# Nanobody substitutions against Toxin Y4kP

The target was Toxin Y4kP from Terasakiella: MQIIWLSSAQNDLRLIRDYIFTENPQAAKKVALRLLDKTKMLADMPEMGRSGRVNGTKELVFQDIPFIVVYQLTTEHIEVLRILHTSQKWPDEF

The starting nanobody was: QVQLQESGGGLVQAGGSLRLSCAASGNPRLLNVMGWYRQAPGKEREFVAAIDRSGTTNYADSVKGRFTISRDNAKNTVYLQMNSLKPEDTAVYYCASGGRKYWGQGTQVTVSS

Modelled complex:
């Protein structure tokens, strides 16, 4: 199943990587790879995320980093909408 | 080009254990992630567990700590060890991969109280 990264999610990933990089470049790389690697699992198992806080979305939760990947599942593809920090306030809609 | 075959389902009492297997054949090199869904009567299909070729796992909250997914890449087989089974775990368990492309026929797991 195809994974489409919306520009909002691409921007989230870049900002997260850049933010961490100022303190620890190795951690920034590890976090970015961790996010990408688990998101790639959705291509084979698209329904593995939990029901999202925003209606119509699903969430990939990580036990080892404080981020959540928010995505939407259609009949033909997966849309990655946002990557949010667990301490952030969720919007009412994306 | 890929066939998935489940085995190991059955009837077990609450608190018991079962081990499910899913063997992949055909051209299984196409599959990175394999996993399990389940569907109870009158309910929607739900995710149970997934594992990739490197051994990275993901579990539904309802099964964490009780179920363990593993794989043998040489045999192209994924296992689901189910411990501390509850009547709520009663369902048909499906092995799946390739998005929604490859599905097993399902194996029934029934947990009696």
């Amino acid at each position: 199943m195809q994974i489409i990264w919306l520009s909002s999610a691409q921007n989230d990933l870049r900002l997260i990587r850049d933010y961490i990089f100022t303190e620890n470049p190795q951690a920034a790389k590890k976090v970015a790879l961790r996010l990408l690697d688990k998101t790639k699992m959705l291509a084979d198992m698209p329904e593995m995320g939990r029901s999202g806080r925003v209606n119509g979305t699903k969430e990939l939760v990580f036990q080892d980093i404080p981020f959540i990947v928010v995505y939407q599942l259609t009949t033909e593809h997966i849309e990655v909408l946002r990557i949010l920090h667990t301490s952030q306030k969720w919007p009412d809609e994306f | 080009q890929v066939q998935l075959q489940e085995s190991g389902g059955g009837l077990v009492q609450a608190g018991g254990s079962l081990r499910l297997s899913c063997a992949a054949s055909g051209n299984p090199r196409l599959l990175n992630v394999m996993g399990w869904y389940r569907q109870a009567p009158g309910k929607e299909r739900e995710f149970v567990a997934a594992i990739d070729r490197s051994g990275t796992t993901n579990y539904a909250d309802s099964v964490k700590g009780r179920f363990t997914i593993s794989r043998d890449n040489a045999k192209n087989t994924v296992y689901l060890q189910m411990n501390s089974l509850k009547p709520e775990d009663t369902a048909v368990y499906y092995c799946a991969s390739g998005g929604r492309k490859y599905w097993g026929q399902g194996t029934q797991v029934t947990v009696s109280s």

All structures here were computed rather than measured, and every verdict on binding rests on those predicted interfaces.

## The CDRs around target Met41 and Met45

As long as Gly35Glu/Thr56Asp was included, the nanobody was predicted to bind far worse than the template, meaning the best design so far. Binder Gly35 in CDR1 and Thr56 in CDR2 (numbered sequentially along the chain) had only grazed target Met45 and Met41, respectively. The mutant could not be placed reliably, perhaps because carboxylates lose their water beside methionines without gaining a partner.

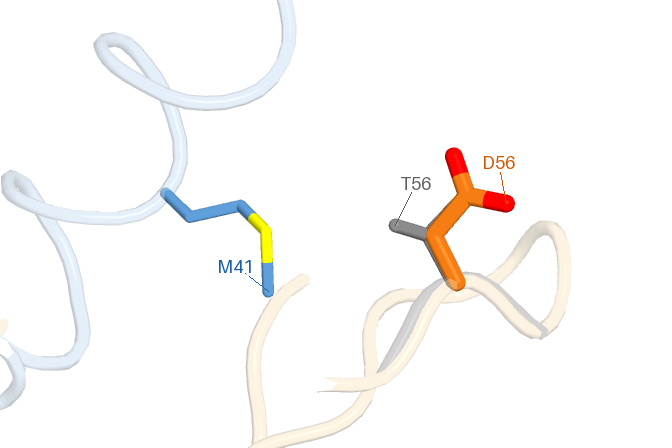
Thr56Asp near target Met41, overlaid on the template's pose, with the old side chain gray, the new one orange and target residues blue. In every panel, a dashed line is a polar contact in that particular model; the text goes by what most predictions agree on, which may be fewer bonds.

Think of Val33Tyr/Asp52Asn/Asn58Lys as a large downgrade to predicted binding. Binder Val33 had nestled against target Met41, Asp44 and Met45, while Asp52 skimmed Met41. Binder Asn58 had hydrogen-bonded to target Lys38 and the Met48 backbone. No dependable complex emerged, so I can only suspect crowding by the tyrosine or repulsion between the new lysine and Lys38.

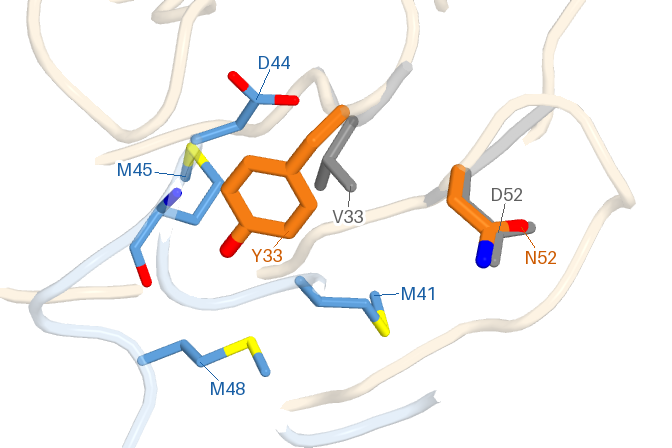
Val33Tyr and Asp52Asn overlaid on the template's pose, with target Met41, Asp44, Met45 and Met48.

Thr56Ser/Ser97Asn/Gly99Glu sharply weakened predicted binding and left the pose uncertain. Binder Thr56 and Ser97 had made only faint contacts, but Gly99 in CDR3 had bonded backbone to backbone with target Ala43 and Asp44. A glutamate there would plausibly be repelled by target Asp44 and Glu47, although it was not tested alone.

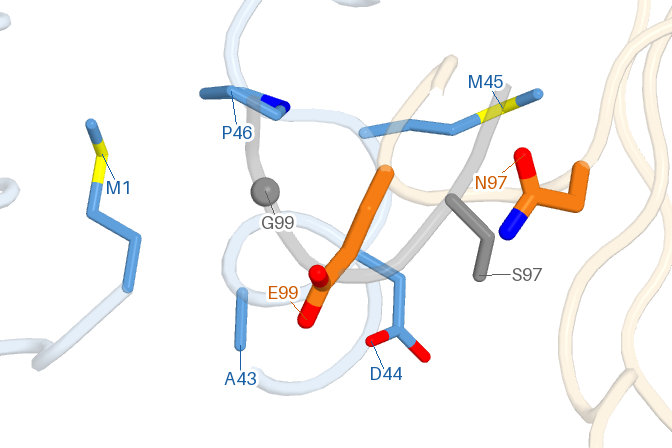
Gly99Glu and Ser97Asn with target Met1, Ala43, Asp44, Met45 and Pro46.

Compared with the template, Val33Asp/Arg100Thr showed a large loss of computed affinity. Binder Arg100 had formed a salt bridge with target Glu47 and leaned against Met1 and Leu73. Threonine lacks that charge and reach, while Asp33 would put an acid between methionines and near target Asp44. Either could explain why the mutant found no clear binding position.

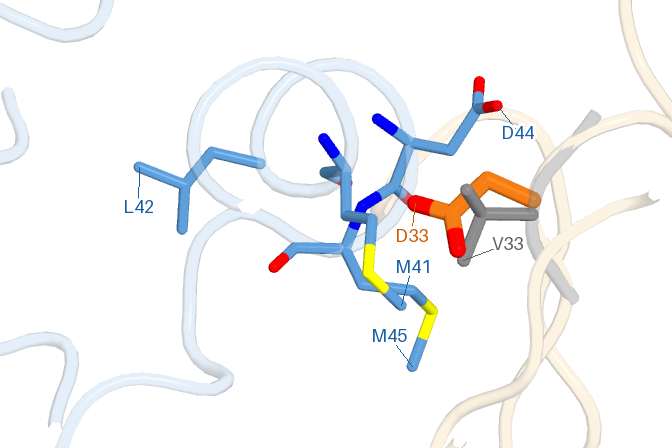
Val33Asp overlaid on the template's pose, with target Met41, Leu42, Asp44 and Met45.

Next came Val33Phe/Thr56Gly/Ser97Thr, which fell far short of the template in modelled binding and gave no trustworthy pose. Phenylalanine kept binder position 33 hydrophobic, but may have been too large for valine's place against target Met41 and Met45. The other substitutions altered light contacts, with Gly56 also likely to loosen CDR2.

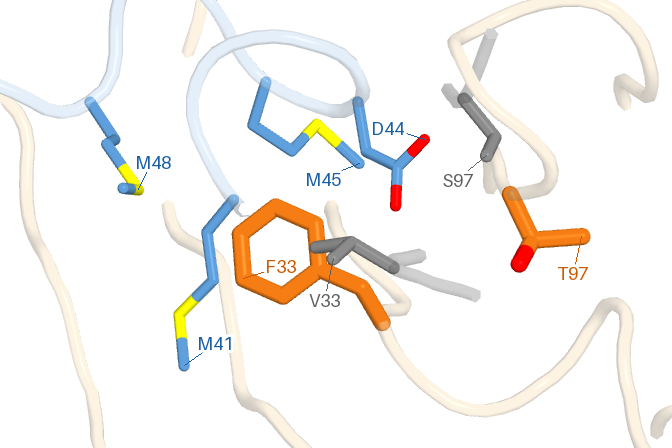
Val33Phe and Ser97Thr with target Met41, Asp44, Met45 and Met48.

With Val33His/Asp52Met/Ser97Trp in place, the binder was expected to underperform the template badly. Methionine at binder position 52 looked chemically compatible with target Met41. However, rings replaced both the compact Val33 and the small Ser97, each beside target Asp44 and Met45. Excess bulk was a reasonable guess, though the predicted complex was too uncertain to confirm it.

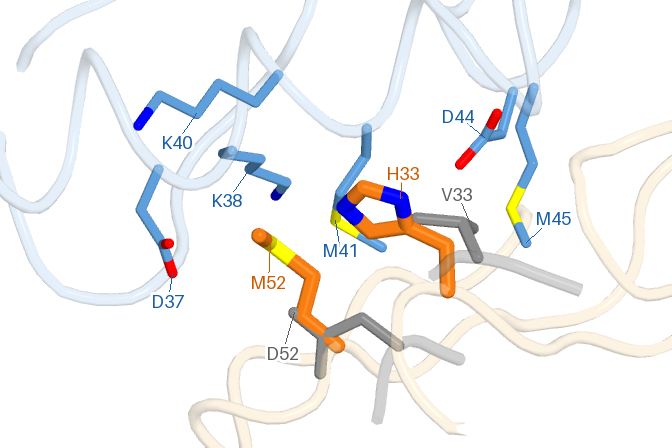
Val33His and Asp52Met with target Asp37, Lys38, Lys40, Met41, Asp44 and Met45.

Ser97Arg/Gly98Leu amounted to a major downgrade in predicted binding, with no settled pose. Binder Ser97 had brushed target Asp44 and Met45, and Gly98 had brushed Ala43 and Asp44. Arginine might have complemented the aspartate, but these larger side chains may have displaced the neighboring Gly99 backbone from its hydrogen bonds.

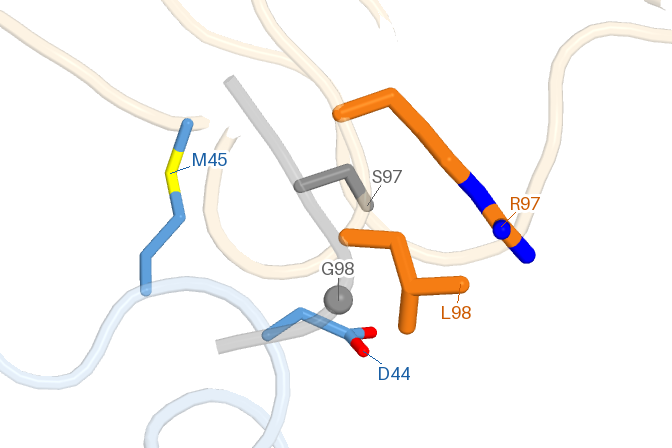
Gly98Leu and Ser97Arg with target Asp44 and Met45.

## CDR2 and the helix carrying target Asp37 and Lys38

Ala50Leu/Asn58Tyr greatly weakened computed binding. Binder Ala50 had rested against target Met45, and Asn58 had both touched and hydrogen-bonded to Lys38 and Met48. The mutant could not be positioned with any certainty. Leucine may have overfilled alanine's space, and tyrosine probably could not reproduce the hydrogen bonds of a short amide.

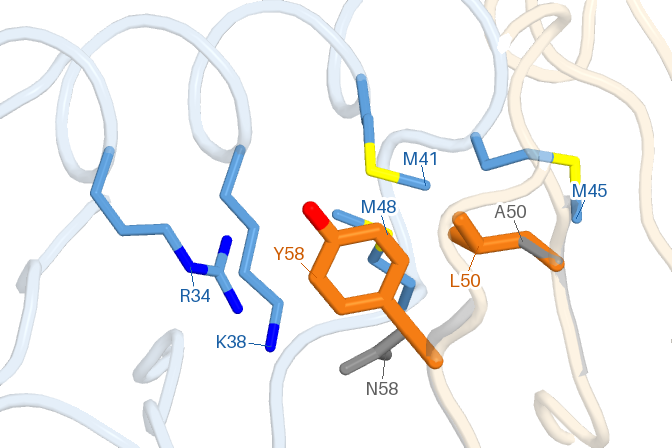
Asn58Tyr and Ala50Leu overlaid on the template's pose, with target Arg34, Lys38, Met41, Met45 and Met48.

Relative to the template, Ser54Lys/Thr56Ile showed a gain in predicted affinity. Binder Ser54 had lacked a consistent partner, whereas Lys54 reached target Asp37 to form a salt bridge. Thr56 had merely skimmed target Met41, but Ile56 settled against both Met41 and Asp37. Trading a hydroxyl for more hydrocarbon should suit a methionine neighbor, and lysine supplied a complementary charge. Their separate contributions were unknown, and both went into the new template.

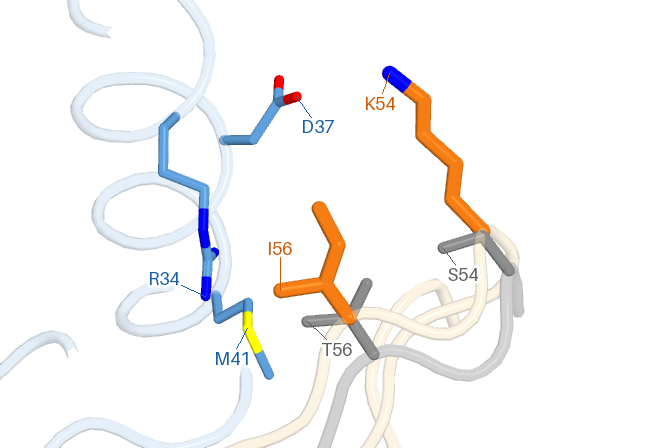
Thr56Ile and Ser54Lys with target Arg34, Asp37 and Met41.

## CDR3 and CDR1 along target Asp44 to Glu47

The mutant carrying Gly98Arg/Gly99Ser far outperformed the template in modelled binding. Binder Ser99 kept glycine's backbone hydrogen bond to target Asp44, added contact with Met45 and hydrogen-bonded to Glu47. A small hydroxyl can engage a carboxylate while adding little bulk. Arg98 only grazed Asp44, though its charge may have helped near this acidic stretch, and replacing the glycines may have stiffened CDR3.

Elsewhere, binder Ile56 gained contact with target Lys38, as did Thr57 through a backbone hydrogen bond. Binder Asn32 lost its backbone bond to Asp44, and Phe47 and Ala50 lost their packing against Met45. The interface had evidently shifted, so serine could not take sole credit. Both substitutions were carried forward.

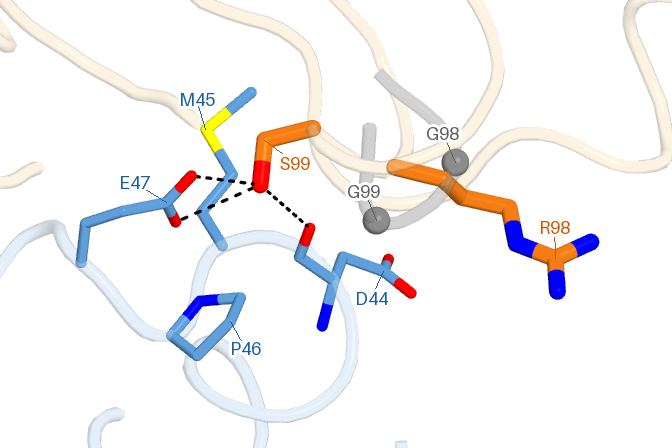
Gly99Ser and Gly98Arg with target Asp44, Met45, Pro46 and Glu47, the old binder overlaid on the new pose.

So long as it carried Val33Ile/Gly35Tyr, the binder was predicted to trail this new template by a wide margin. Isoleucine added just one carbon to binder Val33, between target Met41 and Met45. Tyrosine added a whole ring where Gly35 had lightly met Met45. That seemed the likelier clash, but no reliable pose was available to check.

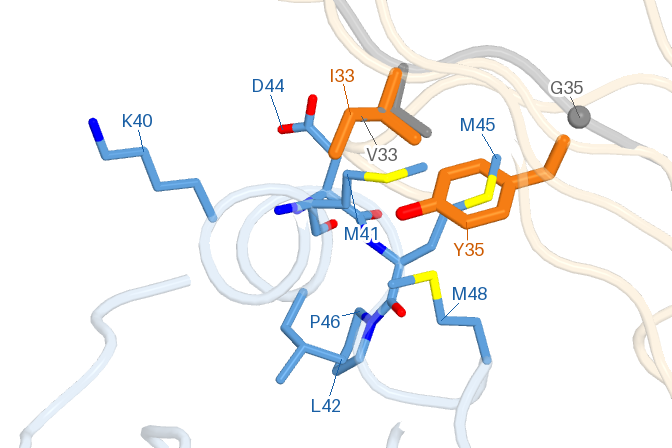
Val33Ile and Gly35Tyr overlaid on the template's pose, with target Lys40, Met41, Leu42, Asp44, Met45, Pro46 and Met48.

Count Val33Glu/Ser99Gly as a severe downgrade to expected binding. Restoring glycine removed the binder hydroxyl that had engaged target Glu47, and Glu33 brought a negative charge toward Asp44 and the methionines. Earlier templates had docked convincingly with Gly99, while this mutant did not, which cast more suspicion on the glutamate.

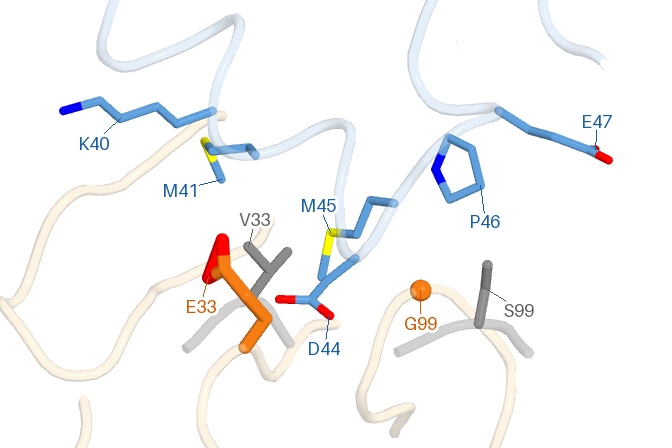
Val33Glu and Ser99Gly with target Lys40, Met41, Asp44, Met45, Pro46 and Glu47.

## Across the target's methionine patch

Ile51Trp/Ala96Val had essentially no effect on predicted binding. Binder Trp51 touched target Met41 as lightly as isoleucine had. Val96 made firmer contact with target Met45 than alanine, but binder Ser99 lost its own packing there. One contact apparently replaced another, and the template stayed unchanged.

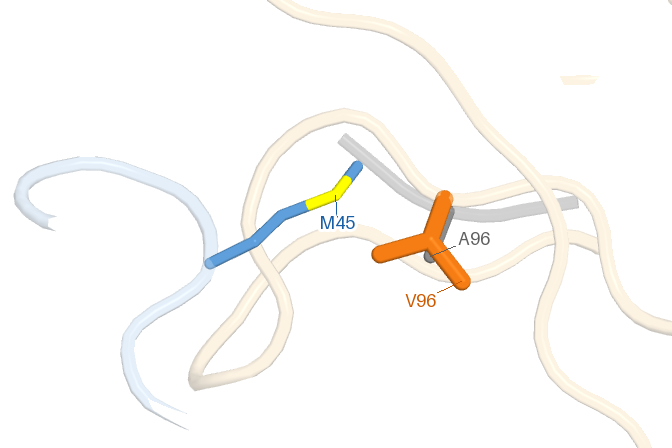
Ala96Val with target Met45.

Against the template, Lys54Arg/Ile56Arg showed a steep loss of computed affinity and no convincing pose. Binder Arg54 retained the charge that had paired with target Asp37, though with a different shape. Arg56 was the more drastic change, putting a cation where isoleucine had lain against target Asp37, Lys38 and Met41. Lost hydrophobic fit and repulsion from Lys38 were plausible causes.

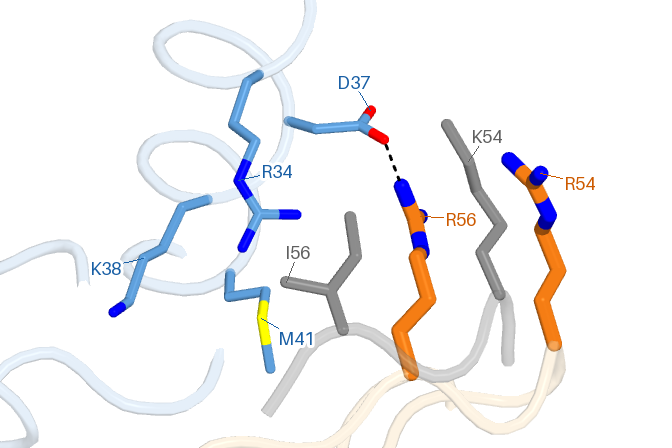
Ile56Arg and Lys54Arg with target Arg34, Asp37, Lys38 and Met41.

Then there was Val33Ile/Ile51Leu/Arg100Ser, which underperformed the template considerably in modelled binding. Binder Ile33 still lay against target Met41, Asp44 and Met45, but lacked valine's backbone hydrogen bond to Asp44. Leu51 remained marginal, and binder Asp52 lost its packing against Met41. Ser100 gave up arginine's contact with target Met1, along with a positive charge near Glu47. These losses may have added up, but none was isolated.

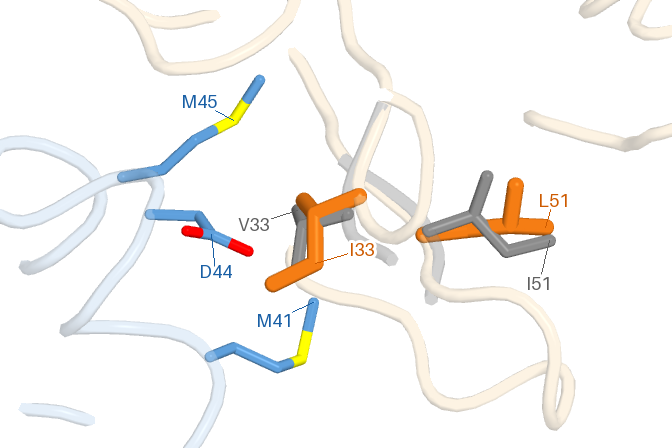
Val33Ile and Ile51Leu with target Met41, Asp44 and Met45.

Provided Val33Tyr/Ile56Ser/Arg98Tyr was present, predicted binding stayed far below the template's, with the pose unresolved. Binder Ser56 was probably too small and polar to cover target Lys38 and Met41 as isoleucine had. Tyr33 again put a ring in valine's place, and Tyr98 removed a positive charge near target Asp44.

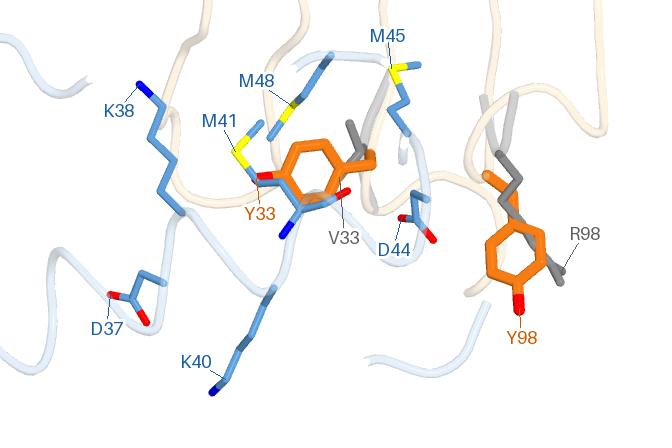
Val33Tyr and Arg98Tyr overlaid on the template's pose, with target Asp37, Lys38, Lys40, Met41, Asp44, Met45 and Met48.

## The CDR1 and CDR3 margins near target Asp44

Think of Leu30Asp/Asn32Lys/Ser97Val as an upgrade to predicted binding. Binder position 30 had no lasting target contact before or after. Lys32 grazed target Asp44 and Val97 grazed Met45, much as their predecessors had, while binder Arg100 gained contact with target Pro46. These contacts did not really explain the gain, though lysine near an acid and valine near a methionine were sensible pairings. All three substitutions were kept.

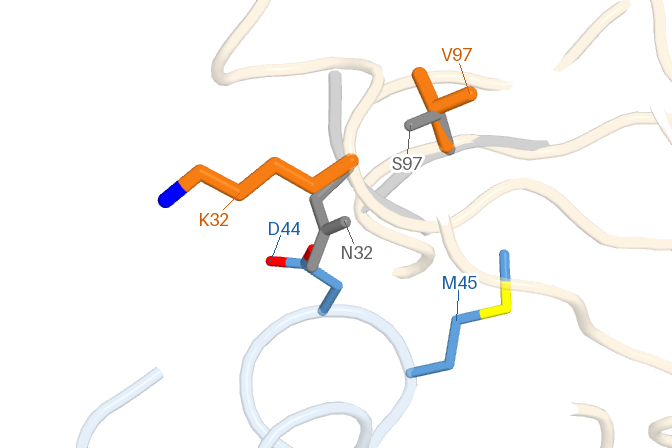
Asn32Lys and Ser97Val with target Asp44 and Met45.

## What this surface wants from a binder

The best design combined Leu30Asp/Asn32Lys/Ser54Lys/Thr56Ile/Ser97Val/Gly98Arg/Gly99Ser. It had a confidently modelled interface and was predicted to bind far better than the starting nanobody.

Its sequence was: QVQLQESGGGLVQAGGSLRLSCAASGNPRDLKVMGWYRQAPGKEREFVAAIDRKGITNYADSVKGRFTISRDNAKNTVYLQMNSLKPEDTAVYYCAVRSRKYWGQGTQVTVSS

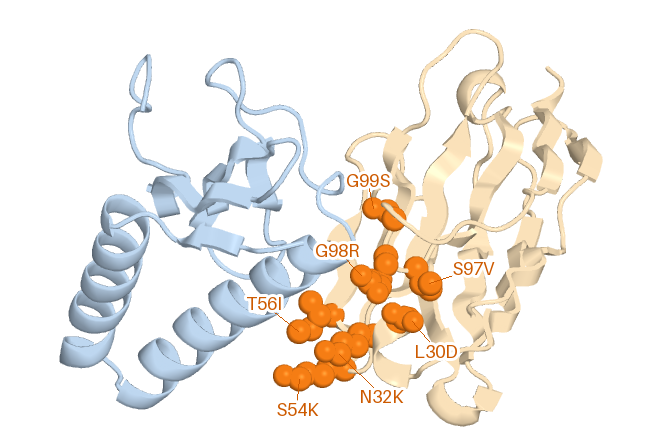
The whole final complex, with the target pale blue, the binder pale orange and side chains that differ from the start as orange spheres.

The predictions favored hydrophobic cover for the target's methionines: binder Val33 against Met41 and Met45, Ile56 against Met41, and framework Tyr37 and Phe47 against Met45 and Met48, respectively. Every mutant that replaced Val33 fared far worse, although each carried other substitutions too.

Around that patch, they favored complementary charges, with binder Lys54 paired to target Asp37, Arg100 to Glu47 and framework Asp61 to Arg50. Small polar residues supplied hydrogen bonds. Binder Asn58 engaged target Lys38 and the Met48 backbone, Thr57 made a backbone bond to Lys38, and Ser99 engaged the Asp44 backbone and Glu47, which also bonded to binder Tyr37.

With the caveat that substitutions always came in groups, the predictions argued against rings or acids at binder position 33, larger residues at 35 and 50, and an acid at 99. They also disfavored charged or very small residues at 56 and replacing Asn58 or Arg100. The preferred pattern was a snug hydrophobic center bordered by well-matched charges and hydrogen bonds.